Client: The target is a DUF6194 domain-containing protein from Actinomycetes.

Target sequence: MPDDDPQPPADAPAEAPDDAPDDAPDNAPGGALGVDDVLHHASLLPGVVVETAAEGSDAPAAAWGDSFVTYDPDGTADRSRWQPFATVVTSDYPGFDESSRLDRPGVFRVNLGVGRELFAELLGYPPAAAAEHAGEVDPATSDVWLPHPAYAAQGWVAVVRPGARTGERLRRLLEQTHARAAARYRRG

Starting nanobody: QWQLVESGGGLVQAGGSLRLSCTASGFTFSDKDMGWYRQTAGNEREWVALIIDDGTTFYADSVKGRFTISRDNAKNTVYLQMNSLKPEDTAVYYCTASNSPPLPIIGIKYWGQGTPVTVSS

Consultant: Every structure and outcome here is a prediction, with no measured affinity behind it.

Client: Numbering sequentially along each chain, what do the binder mutations L50I, F58Y and I105F do?

Consultant: Together they are predicted to be neutral, so the start remains the incumbent, our best design so far. In CDR2, positions 50 and 58 still rest against target F96, though 58 leaves target A150. In CDR3, I105 packs against target P60 and Y93, whereas phenylalanine only grazes P60. A new hydrogen bond from framework W47 to the target's P94 backbone may compensate.

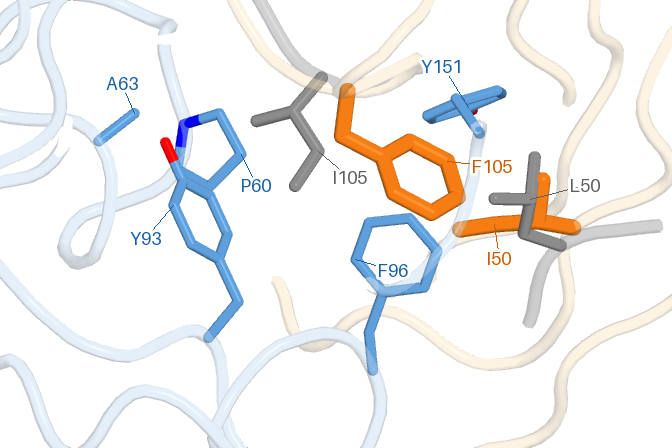
I105F and L50I near target P60, Y93 and F96, with old side chains gray, new ones orange and target residues blue. Throughout, dashed lines are the polar contacts of just the one model drawn; the text goes by what most predictions agree on, which may be fewer bonds.

Client: What about P101H in CDR3?

Consultant: It is predicted to be strongly beneficial and becomes the incumbent. Proline lies against target Y151 and W156; histidine keeps the W156 contact and makes a backbone hydrogen bond to Y151. Unlike proline, it has a backbone NH to donate, which may help. Binder D33 and P102 also gain packing on target Y151 and H148, respectively, while framework Y37 loses target P60.

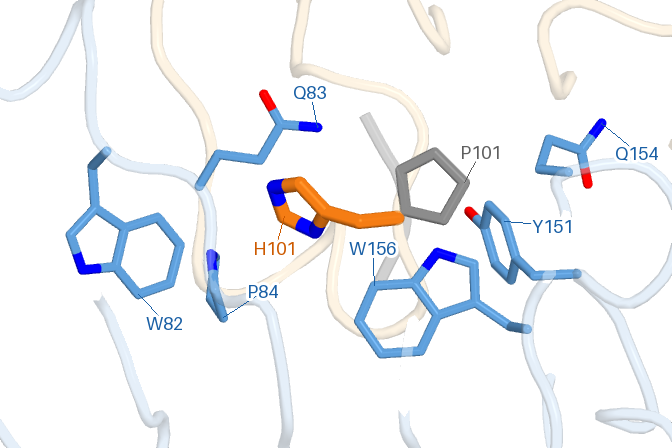
P101H beside target Y151 and W156.

Client: And S100N, next door?

Consultant: The prediction is neutral, and the incumbent stays. Serine only brushes target Y151 and Q154, while asparagine settles against target W82 with no evident benefit.

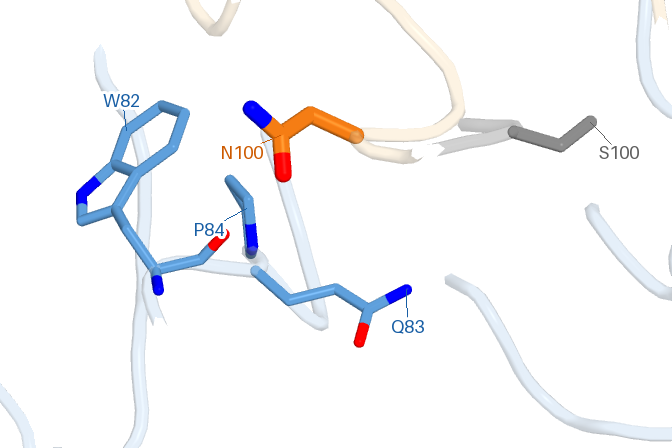
S100N with target W82, Q83 and P84, the old binder overlaid on the new pose.

Client: How does P102Y fare?

Consultant: This mutant is predicted to be strongly deleterious. The CDR3 proline nestles against target H148, Y151 and W156, aromatic partners that suit its compact ring. Tyrosine instead meets target W82, P84 and T87, and binder D33 loses its packing on target Y151.

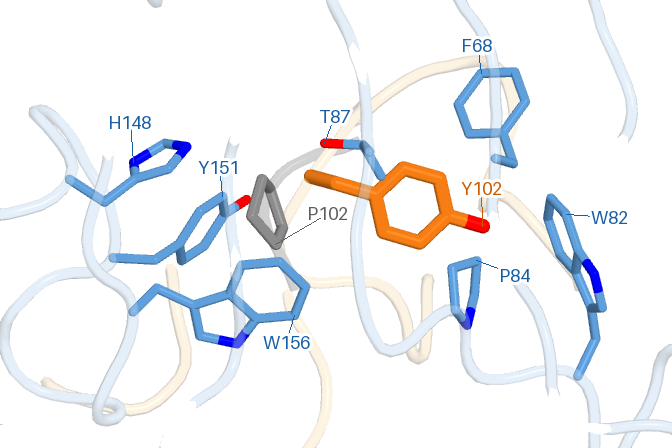
P102Y among target W82, P84, T87, H148, Y151 and W156.

Client: And P102F?

Consultant: It too is predicted to be strongly deleterious. Of proline's three target partners, phenylalanine retains only W156. Tyrosine's hydroxyl is therefore unlikely to be the main problem; bulk or the loss of proline's rigidity would fit both mutants.

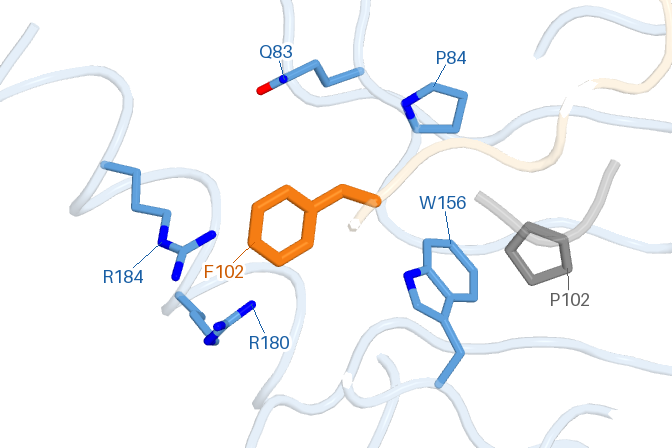
P102F near target P84 and W156, the old binder overlaid on the new pose.

Client: What happens with L50Q, F58K and H101P?

Consultant: A strongly deleterious effect is predicted. The new CDR2 residues trade packing on target F96 for hydrogen bonds, Q50 to target Y151 and K58 to the target's A150 backbone. Restoring proline removes position 101's bond to target Y151, and binder D33 and D53 lose theirs to target Y151 and Q154. The new bonds apparently cannot repay these losses, though no single mutation can be blamed.

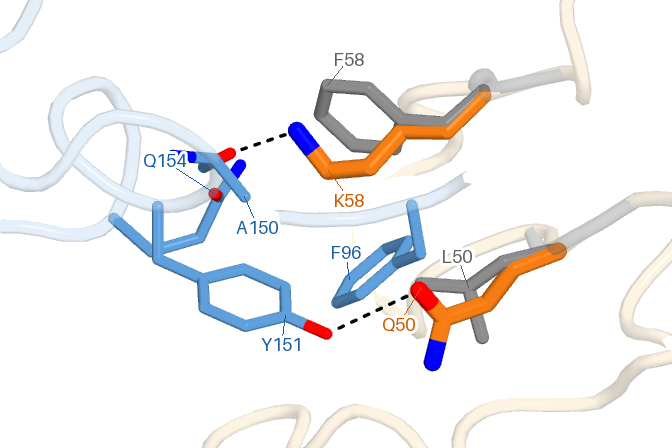
F58K and L50Q with target F96, A150 and Y151, the old binder overlaid on the new pose.

Client: How about D33T, N99Q and I105D?

Consultant: They are predicted to be strongly deleterious, and the mutant cannot be placed reliably, so its contacts are unknown. In the incumbent, D33 of CDR1 hydrogen-bonds to target Y151, N99 of CDR3 skims target S80, W82 and Q83, and I105 covers target P60 and Y93. Putting a charge on that last, largely nonpolar patch could be costly.

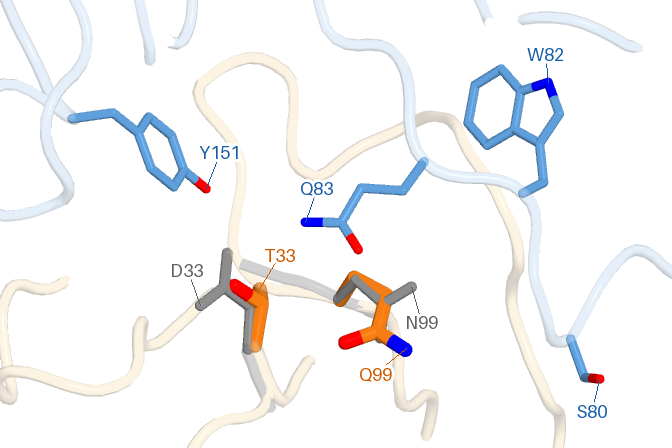
N99Q and D33T near target S80, W82, Q83 and Y151, the mutant overlaid on the incumbent's pose.

Client: What do D54S, Y59S and N99Y give?

Consultant: This combination is predicted to be deleterious. In CDR2, position 54 loses its hydrogen bond to target Q154, while 59 hardly reaches target G95 before or after. Binder Y99 gains packing on target Q83. The lost bond may matter, but the effects cannot be separated.

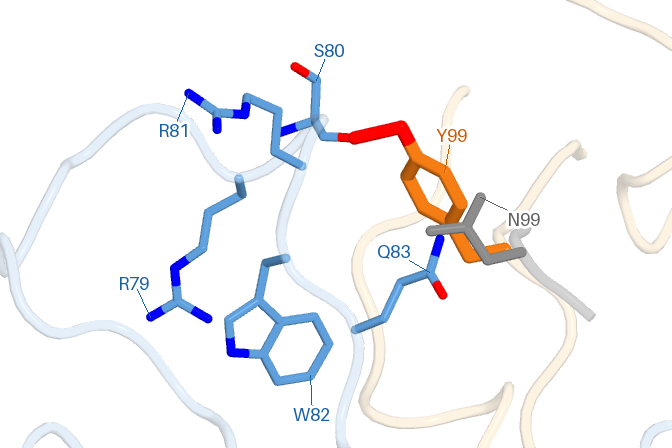
N99Y alongside target S80, W82 and Q83.

Client: And L103I in CDR3?

Consultant: It is predicted to be neutral and is not kept. Both isomers contact target F68 and T87, and isoleucine adds target V89 and Y93. Nearby, binder S100 gains a backbone bond to target Q83, and H101 swaps target W156 for W82. Either aliphatic shape seems to serve.

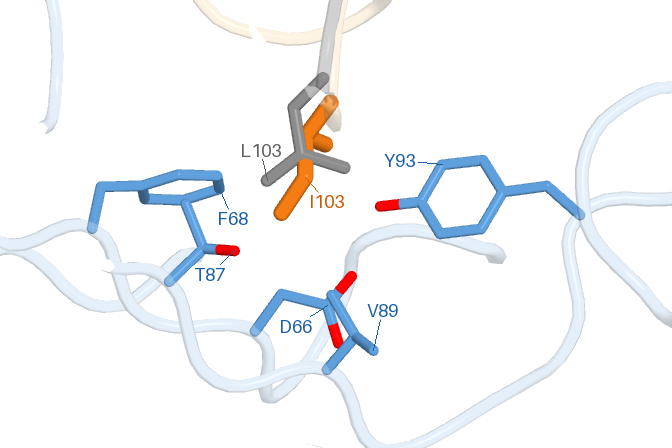
L103I with target F68, T87, V89 and Y93.

Client: What does D53T do in CDR2?

Consultant: This mutation is predicted to be beneficial, and it joins P101H in the incumbent. Aspartate hydrogen-bonds to target Q154, which threonine scarcely reaches. Binder S100 and H101 change contacts just as in the neutral L103I mutant, so the contacts do not explain the gain. Shedding a charge that is costly to desolvate is one possibility.

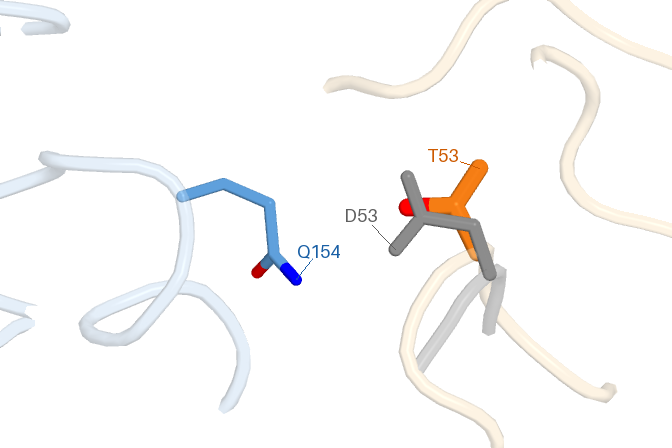
D53T beside target Q154.

Client: How do D54I, P104H and I106K compare?

Consultant: The predicted effect is deleterious. Binder I106 fits against target A59, A63, F68 and W82, a nonpolar surface that probably suits lysine poorly; K106 merely grazes A63 and F68. Also in CDR3, position 104 moves from target F96 to F68, and K109 loses target S80. Position 54 gives up its bond to target Q154, so several causes are possible.

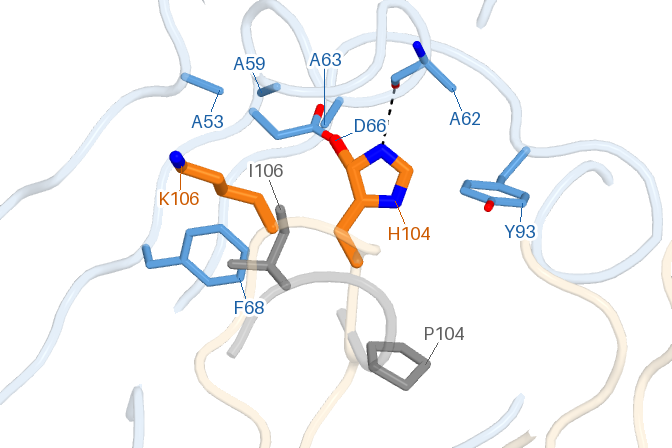
I106K and P104H near target A59, A63, F68 and Y93.

Client: And D54K, P102N and I106M?

Consultant: These are predicted to be strongly deleterious, and the binder shifts on the target. Position 102 leaves its aromatic partners for target P84, and K54 touches target Q154 without the hydrogen bond. M106 keeps target F68 but exchanges the rest of its patch for target D66, V89 and Y93. Losing the proline plausibly contributes, given the single mutants there.

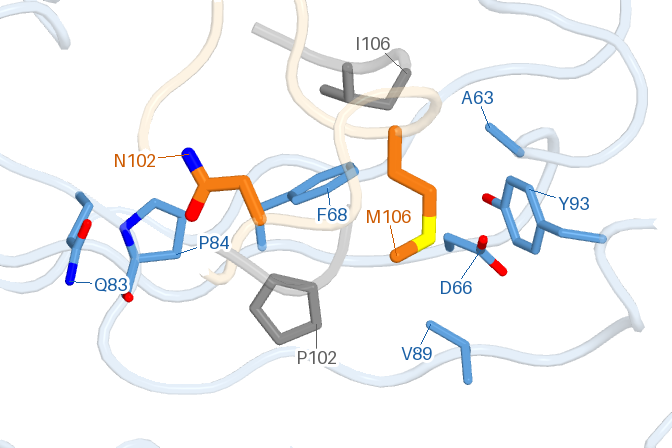
I106M and P102N with target D66, F68, P84, V89 and Y93.

Client: What about T56N, S98K and S100Q?

Consultant: The trio is predicted to be beneficial, and all three enter the incumbent. In CDR3, S98 has no stable target contact, whereas the longer lysine hydrogen-bonds to target Y151. Position 100 keeps its backbone bond to target Q83, and 56 in CDR2 has no lasting partner either way. Binder P104 takes over target Y93 from L103, which gains target W82. The lysine's bond is an appealing explanation, but no mutant isolates it.

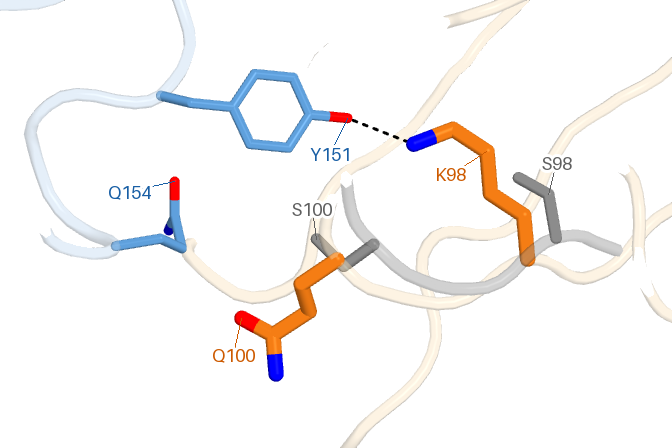
S100Q and S98K near target Y151 and Q154.

Client: How does D54W do alone?

Consultant: It is predicted to be strongly deleterious. In this incumbent, aspartate leans on target A153; tryptophan covers both A153 and Q154. Meanwhile, binder N99, H101 and L103 all lose contacts with target W82, although the latter two find other partners. The bulky ring may disturb how CDR3 sits.

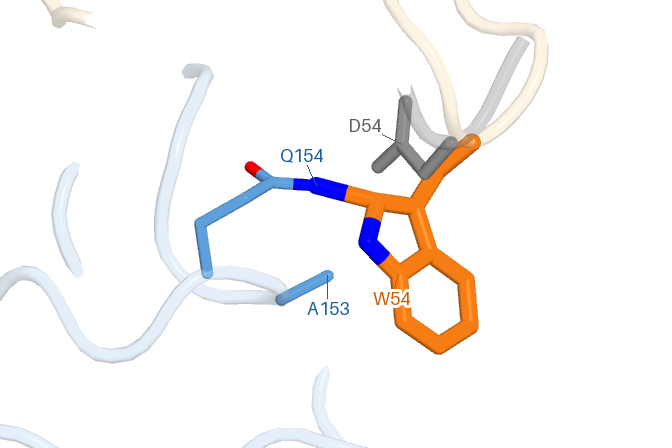
D54W beside target A153 and Q154.

Client: And F58Y by itself?

Consultant: A neutral result is predicted, leaving the incumbent unchanged. Either ring lies against target F96 and A150, so the hydroxyl appears to add little.

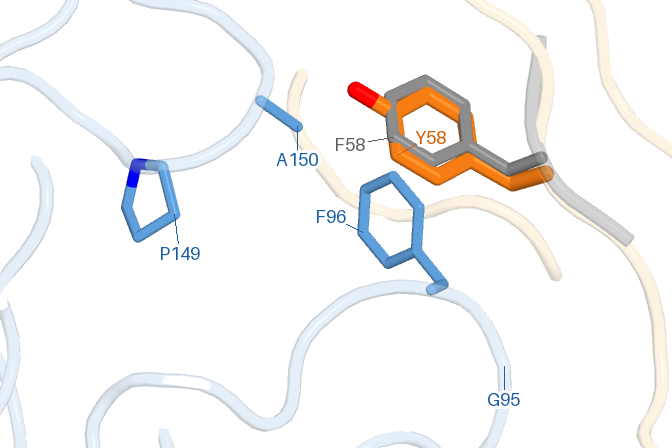
F58Y with target F96 and A150.

Client: Which design ranks highest overall?

Consultant: The one carrying D53T, T56N, S98K, S100Q and P101H. It is predicted to bind far better than the start, with a confidently modelled interface.

Its sequence: QWQLVESGGGLVQAGGSLRLSCTASGFTFSDKDMGWYRQTAGNEREWVALIITDGNTFYADSVKGRFTISRDNAKNTVYLQMNSLKPEDTAVYYCTAKNQHPLPIIGIKYWGQGTPVTVSS

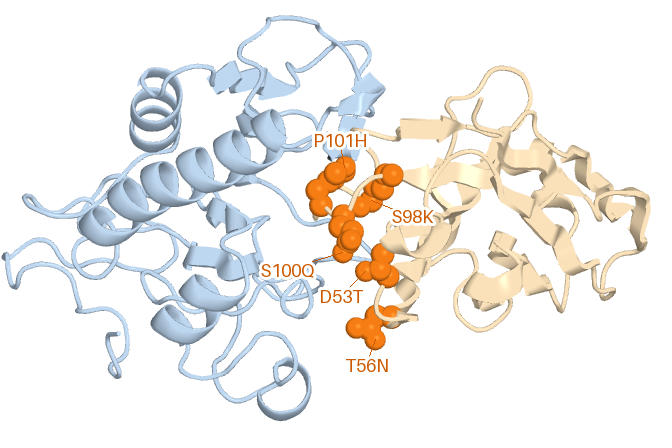
The final complex, with the target pale blue, the binder pale orange and side chains that differ from the start as orange spheres.

Client: So what does this target want from a binder?

Consultant: The predictions favor a close fit around target Y151. The clearest preferences are histidine over proline at binder position 101, and proline at 102 against target H148, Y151 and W156. Binder D33 and K98 add hydrogen bonds to that tyrosine, though their separate worth is uncertain.

They also favor nonpolar side chains on the neighboring surfaces: binder W47, L50 and phenylalanine or tyrosine at 58 around target F96, leucine or isoleucine at 103 on target F68, and isoleucines at 105 and 106 over target P60 and A63. In CDR2, they prefer threonine at 53 with aspartate retained at 54.

They disfavor aromatic rings at binder position 102 and tryptophan at 54. Charges at 105 or 106 and polar replacements facing target F96 also look unfavorable, although that evidence comes only from combined mutations.